# Editing a nanobody against an SMI1/KNR4 family protein

The target is an SMI1/KNR4 family protein from Streptosporangiaceae, possibly one domain of a longer chain.

Target sequence: MIATFDDYAWFSYERFPELAEAYCFTYVRGLAPEQLVVRLGGQPEDFTPMTLEELIETRYRNSYDTAFLGATTIGDWVFIVEPNGGLGADEKIITSLSAGTRLVSHFRDVEGVEYFYWSEDGKIRFCFIADEGYAEEVPDEVMRTMQRIDADYRHLYPSDGPAFLLAEDLTGITLTPELLEGSTYLCGVIPEPR

Starting nanobody: QVQLVESGGGLVQAGGSLRLSCAASGRSFSRYNYGWFRQAQGKEREFVATITGSDGSTYYTNSVKGRFTISRDDATNTVYLQMNSLKPEDTAIYYCAARRNLPGWSVENLYRFDYWGQGTQVTVSS

The predicted pose of the binder on its target:
């Protein structure tokens, strides 16, 4: 069954006002949340389990000049939520995290600029930036999905549908509101690299 | 990803001027902060100037304020460092640098850059 933009209409200002405003979702295959934290230079013992609501509230109490995230396990992937954050759009970070595995992320900032990344084996395989178009090369694995999205672009909700569809295509994970809200996230601040 | 290539270095007499150019290739020129750094022989690399991608704000180390000007040209994807009233102490390899302008870590960290050029030599004779 092929996912459509209607399958992701729930990700909206009405239902998720903070995340729909600005977010980054990142998926990394083959890591647990604690391993992810160590790979990013953090200390897992300083991280705290939180619900999504607690994660969002904690982010908005903290200074926006910190790299705050929550991480949970979905199957054999770690799923990372960053309210108003951008670690998953930092090309140095994502290429490092994708060493020997697959990483998929998508991101929207407060100005409405959207990024999508697929990084694998330490190399960015595909990206797009919504107002600047695609990377110069579109891999065959996503070509049909991109053609379908591009053909339907005038009929999609511009900010949400394409990135979620591509992420599902590349991860095999269907992100639902139940999964997003129902997970427990290991949350904390990642220190800036020296 | 961005790639950076500097040009415009050379030999100049004290009191003279040079303009360094940094050609940025890759996507999203406007999405990066850019900076200039320099490294004199036997010394640590030091910050010279930065220009943000978001609003074009500029910042300078004290020793170059009033003499150096960083600028950017979005039409040609080029960052410049105009260096006036040059002194022998300005002799160094000058490096262009870039960092994505992303939420998370503070843009106020003017010294953290992830992409670097190969450098261009500036030599100021007395």
């Amino acid at each position: 069954m092929i996912a459509t933009f209607d399958d992701y209409a729930w990700f909206s200002y009405e239902r998720f006002p903070e995340l729909a405003e600005a977010y980054c979702f990142t998926y990394v295959r083959g890591l647990a949340p604690e391993q992810l934290v160590v790979r990013l230079g953090g200390q897992p013992e300083d991280f705290t389990p939180m619900t999504l609501e607690e994660l969002i509230e904690t982010r908005y109490r903290n200074s926006y000049d910190t790299a705050f995230l929550g991480a949970t396990t979905i199957g054999d992937w770690v799923f990372i939520v960053e309210p108003n954050g951008g670690l998953g759009a930092d090309e140095k970070i994502i290429t490092s995290l994708s060493a020997g595995t697959r990483l998929v992320s998508h991101f929207r900032d407060v100005e409405g600029v959207e990024y999508f990344y697929w990084s694998e084996d330490g190399k960015i395989r595909f990206c797009f930036i919504a107002d600047e178009g695609y990377a110069e090369e579109v891999p065959d694995e996503v070509m049909r999905t991109m053609q379908r999205i591009d053909a339907d672009y005038r009929h999609l909700y511009p900010s949400d549908g394409p990135a979620f569809l591509l992420a599902e295509d590349l991860t095999g994970i269907t992100l639902t509101p139940e999964l997003l809200e129902g997970s427990t996230y290991l949350c904390g601040v990642i220190p800036e690299p020296r | 990803q961005v790639q950076l290539v500097e040009s415009g270095g050379g030999l100049v007499q004290a009191g003279g001027s040079l303009r360094l150019s940094c050609a940025a290739s890759g996507r999203s020129f406007s999405r990066y902060n850019y900076g200039w750094f320099r490294q004199a022989q036997g010394k640590e690399r030091e910050f010279v100037a930065t220009i943000t991608g978001s609003d074009g704000s500029t910042y300078y180390t004290n020793s170059v304020k009033g003499r150096f000007t960083i600028s950017r040209d979005d039409a040609t994807n080029t960052v410049y460092l105009q260096m006036n009233s040059l002194k022998p102490e300005d002799t160094a390899i000058y490096y262009c640098a870039a960092r994505r302008n992303l939420p998370g870590w503070s843009v106020e960290n003017l010294y953290r850059f992830d992409y670097w050029g190969q450098g261009t030599q500036v030599t100021v004779s007395s």

The site is rich in acidic residues. It includes the target's helical L87, E91, K92 and I93, strand residues V113, Y115 and I129, and loops around T66, D90, E132 and P193. The nanobody approaches mainly with CDR1 and CDR3. Numbering is sequential along each chain, not by an antibody scheme.

All structures and outcomes here are computed predictions, not measurements. Each design edits the template, the best nanobody so far, which is replaced only when outranked.

## P103G + D114S

In CDR3, P103 rests against the target's N84, G85 and F107. D114 lies against the target's K92, near the like-charged D90.

The design ranks lower, and its placement is uncertain. Glycine may loosen the loop and serine removes a charge, but the effects cannot be separated here.

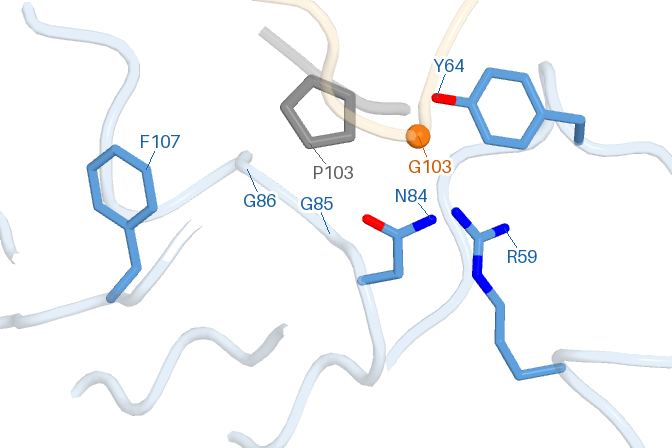
P103G near the target's N84, G85 and F107, with the old side chain gray, the new one orange and target residues blue. Throughout, dashed lines are the polar contacts of just the one model drawn; some don't hold up in repeat predictions, and the text doesn't count them.

## P103T

Threonine alone replaces the proline beside the target's N84, G85 and F107.

By the model, this design is less likely to bind. No reliable pose emerges, but this version of the loop may depend on proline's fit or rigidity.

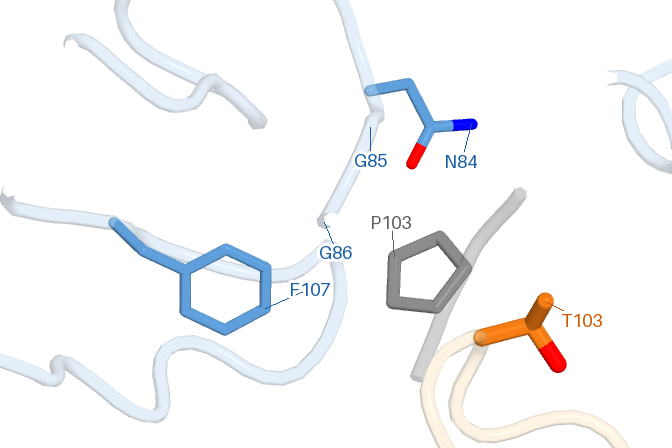
P103T, laid onto the template's pose, near the target's N84, G85 and F107.

## R100K + P103F

R100 in CDR3 forms a salt bridge with the target's E91 and hydrogen bonds to its Y115 and Y117. P103 has the same neighbors as before.

Predicted affinity decreases, and the pose is unresolved. Lysine offers fewer hydrogen bonds than arginine, and phenylalanine may crowd the proline's space. Either could be responsible.

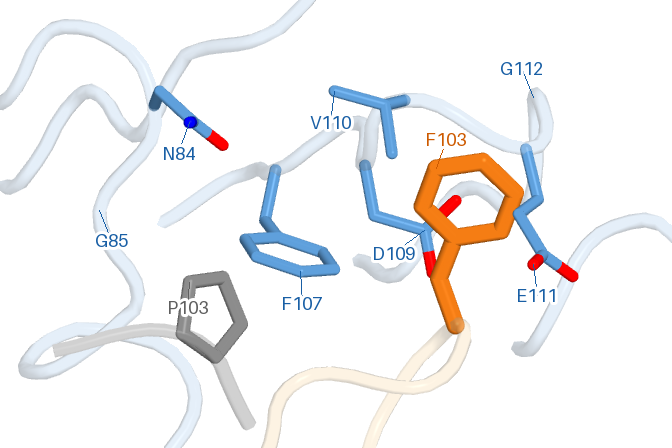
P103F, overlaid on the template's pose, near the target's N84, F107 and V110.

## D114S

Now the aspartate between the target's D90 and K92 changes on its own.

The result is inferior by the score, with no dependable pose. In this template, contact with the lysine apparently outweighs any repulsion from D90. This edit alone could account for the first design's decline.

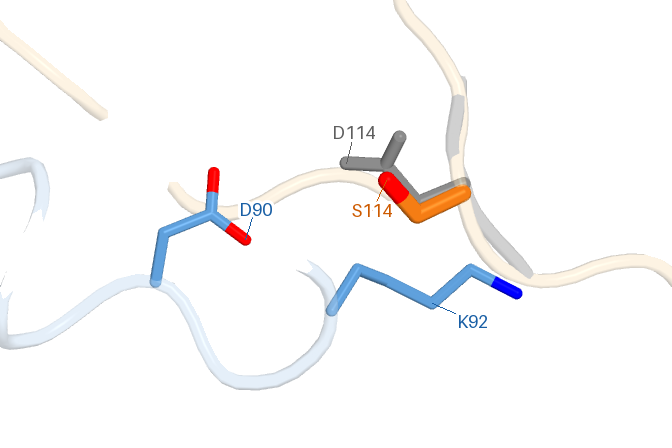
D114S, superimposed on the template's pose, with the target's D90 and K92.

## R112K + D114E

Both CDR3 edits preserve charge. R112 forms a salt bridge with the target's D90, and D114 touches its K92.

Predicted affinity is essentially unchanged, so the template stays. K112 keeps the bridge, while E114 remains near D90 but leaves K92. Keeping the charges may be enough here.

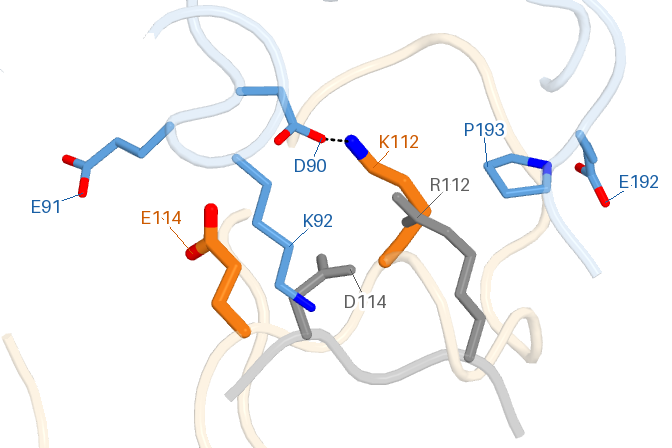
R112K + D114E near the target's D90, E91 and K92.

## Y32N + G104P

Y32 in CDR1 only grazes the target's E91. G104 in CDR3 makes a backbone-to-backbone hydrogen bond with the target's T66.

This pair ranks lower and cannot be placed with confidence. Proline restricts the backbone and lacks an amide hydrogen, which could disturb the loop, though losing the tyrosine may also matter.

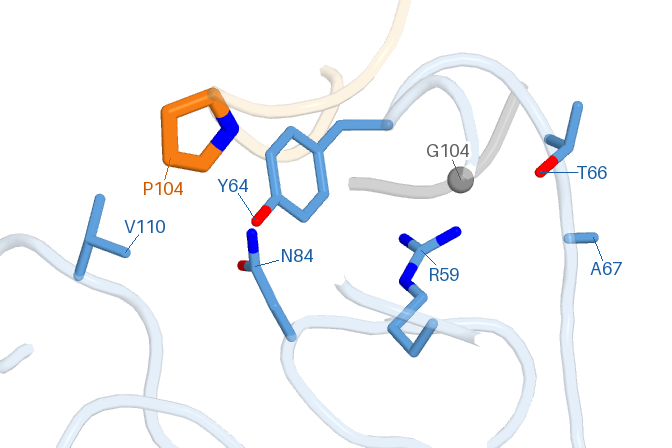
G104P, laid onto the template's pose, near the target's Y64, T66 and A67.

## R100I + G104W + L110E

All these edits fall in CDR3. R100 bonds to the target's E91, Y115 and Y117, G104 bonds to its T66, and L110 has no lasting contact.

Predicted affinity increases, and this design becomes the template. W104 spreads across the target's D65, T66, A67, G85 and G86. I100 gives up the polar bonds but still touches the target's Y115, and E110 remains free. Small target residues plausibly leave room for a broad indole ring, although no edit is tested alone.

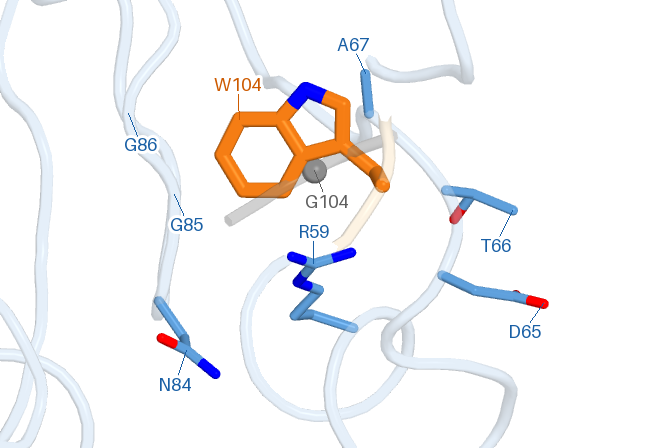
G104W beside the target's D65, T66, A67, G85 and G86.

## I100M + S106K

I100 leans on the target's Y115. S106, also in CDR3, hydrogen bonds to the target's E192 through both backbone and side chain.

The model finds this design much less likely to bind and gives no trustworthy pose. Lysine might seem suited to a glutamate, but its length may spoil the serine's close fit. Flexible methionine could also contribute.

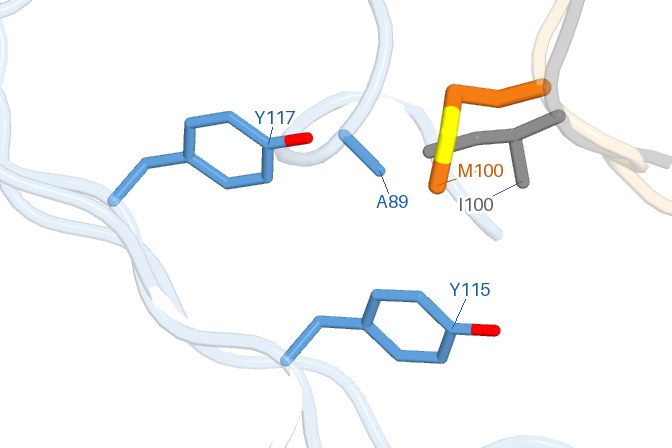
I100M near the target's A89, Y115 and Y117.

## S28L + D114S

S28 in CDR1 hydrogen bonds to the target's D131. D114 now forms a salt bridge with the target's K92, close to its acidic D90 and E91.

The design ranks far lower, with an uncertain pose. Neither replacement can make its predecessor's bond, a likely double cost.

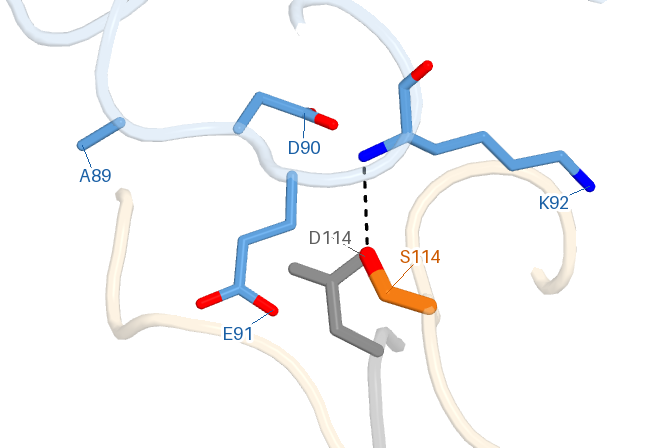
D114S near the target's D90, E91 and K92.

## S54G

S54 sits in CDR2 and has no consistent contact with the target.

The edit is superior by the score and is carried forward. G54 only brushes the target's E111. Elsewhere, S28 gains contacts with the target's I129 and E132, and R31 with its D131, while some CDR3 contacts disappear. The local contact does not explain the gain, which may reflect a shift in seating.

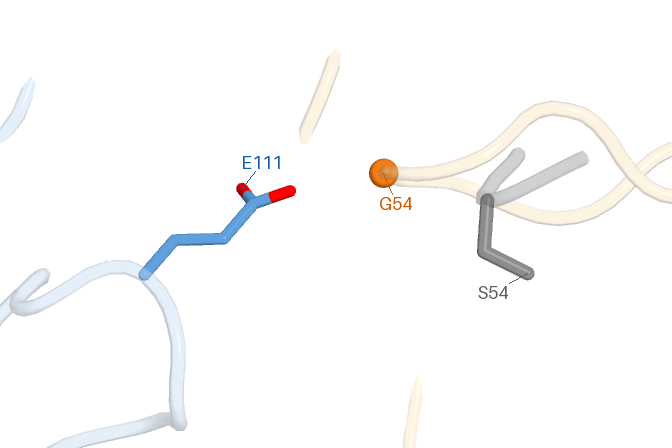
S54G near the target's E111.

## R27S + Y111R

R27 in CDR1 lightly touches the target's I129 and E132. Y111 in CDR3 lies against the target's R194.

Predicted affinity decreases sharply, and no clear pose remains. One edit removes a positive charge near an acidic loop, and the other may put one beside a target arginine. Both are plausible penalties.

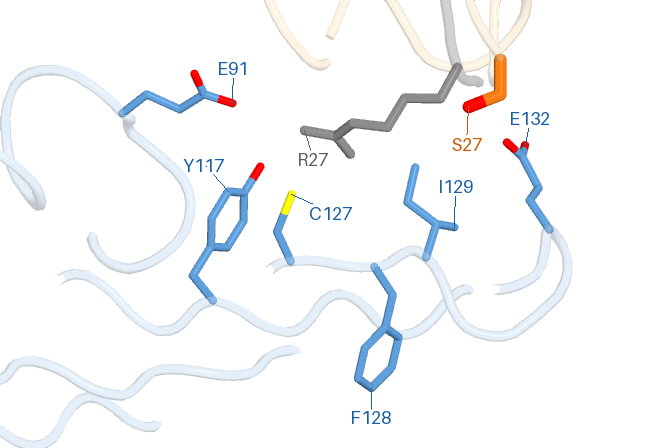
R27S near the target's I129 and E132.

## S28V + I100V

S28 touches the target's I129 and hydrogen bonds to its D131 and E132. I100 contacts the target's Y115.

By the score, this design is far inferior. V28 just reaches E132, and V100 only skims Y115 and its neighbors. The bridge from D114 to the target's K92 also goes. Valine probably lacks the hydroxyl useful at one position and the reach useful at the other.

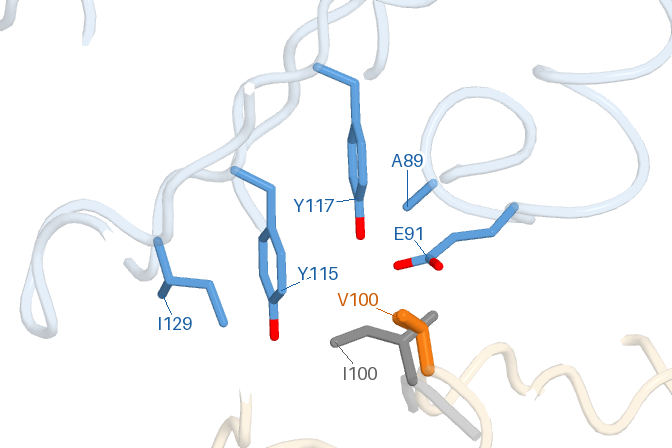
I100V near the target's A89, E91, Y115 and Y117.

## Y111G + D114S

Y111 rests on the target's R194. D114 bridges to the target's K92 while sitting near the like-charged E91.

The design ranks higher and takes over as the template. G111 hydrogen bonds to K92 through its own backbone, and S114 bonds to that lysine's backbone. The nanobody's Y32 and I100 gain contact with E91, while R112 loses its bridge to the target's D90.

D114S previously appeared only in lower-ranking designs. Removing the tyrosine may let the loop settle where serine is useful, though Y111G could also supply the whole gain.

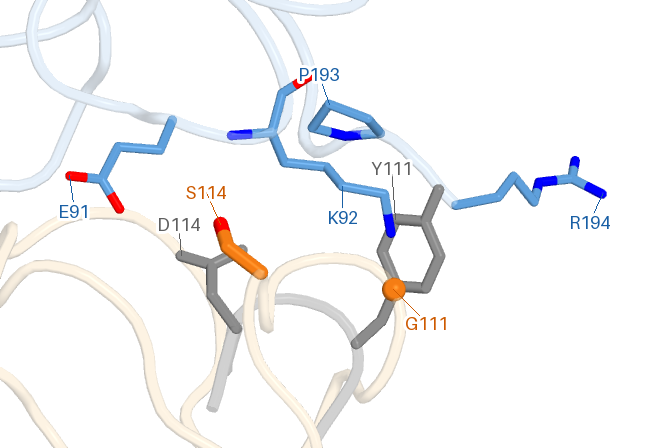
Y111G + D114S near the target's E91, K92, P193 and R194.

## N33D + P103G

N33 in CDR1 makes no persistent contact. P103 by now only grazes the target's Y64.

This design is more likely to bind, by the model, and both edits enter the template. D33 stays clear of the target and G103 skims its D65, while R112 gains a hydrogen bond to the backbone of the target's P193. These contacts explain little. With W104 covering the proline's former neighborhood, the loop may now tolerate glycine.

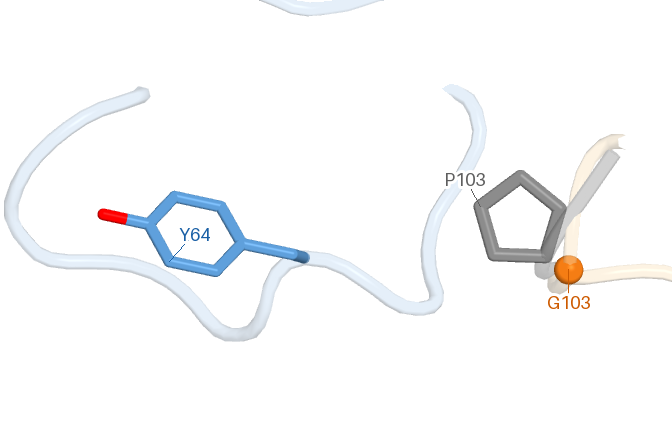
P103G near the target's Y64.

## R27F + L102N

R27 now hydrogen bonds to the backbone of the target's E132, G133 and Y134. L102 in CDR3 fits against the target's G86 and D90.

A large decrease in predicted affinity follows. Neither new residue keeps a stable contact. Phenylalanine cannot donate side-chain hydrogen bonds and asparagine offers less nonpolar surface, so both may contribute.

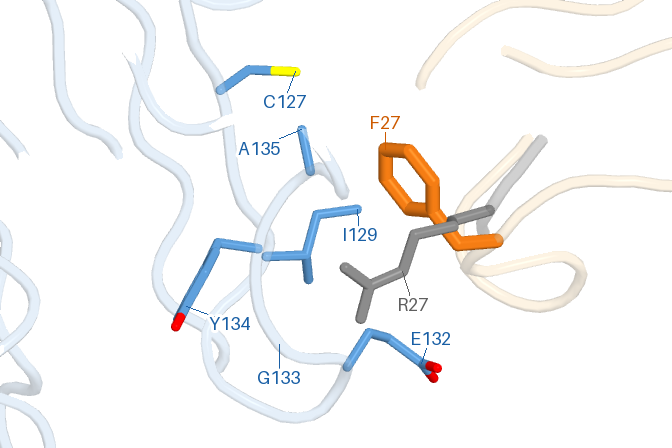
R27F near the target's E132, G133 and Y134.

## S28H + Y32F

S28 hydrogen bonds to the target's D131 and E132. Y32 lies against the target's E91 and hydrogen bonds to it.

The design ranks lower. H28 touches the target's V113, I129 and D131 without the serine's bonds, and F32 loses E91. R31 also loses its salt bridge to D131. The hydroxyls probably matter, although their roles are not separated.

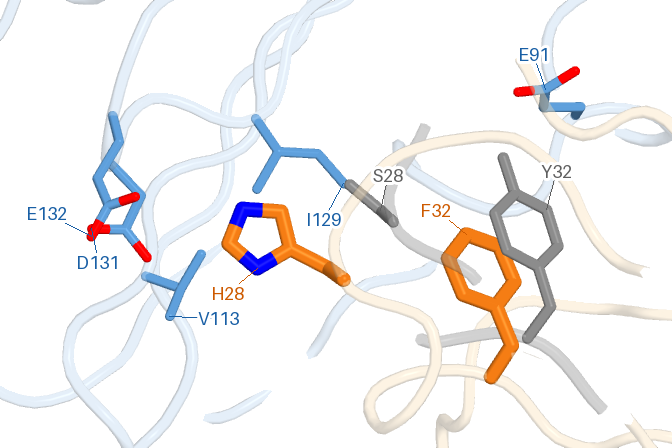
S28H + Y32F near the target's E91, V113, I129, D131 and E132.

## What this target wants from a binder

The best design carries N33D + S54G + R100I + P103G + G104W + L110E + Y111G + D114S. It ranks far higher than the start, and its predicted interface is confident.

Final nanobody: QVQLVESGGGLVQAGGSLRLSCAASGRSFSRYDYGWFRQAQGKEREFVATITGGDGSTYYTNSVKGRFTISRDDATNTVYLQMNSLKPEDTAIYYCAARINLGWWSVENEGRFSYWGQGTQVTVSS

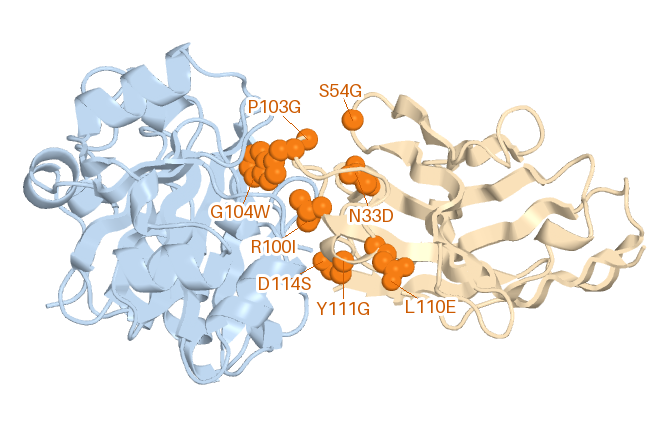
The final complex, with the target pale blue, the nanobody pale orange and side chains that differ from the start as orange spheres.

In CDR1, the predictions favor hydrogen bond donors and positive charge. R27 meets the backbone of the target's E132 to Y134, S28 its D131 and E132, and Y32 its E91. R31, never edited, forms salt bridges with the target's D109, E111 and D131. In CDR2, glycine is preferred to serine at 54.

In CDR3, they favor nonpolar bulk. I100 meets the target's E91 and Y115, L102 its G86 and D90, and W104 the patch around its A67 and G85. The unedited W105 lies against the target's L87, I93 and P193. Small residues follow, with S106 and N109 bonding to the target's E192, and G111 and S114 to its K92.

The predictions argue against bulkier or nonpolar residues at 28, removing arginine at 27 or the hydroxyl at 32, and placing long positive side chains at 106 or 111, though each was tested alongside another edit. They favor G103 and S114 only in the remodelled loop, so an edit is best judged together with its neighbors.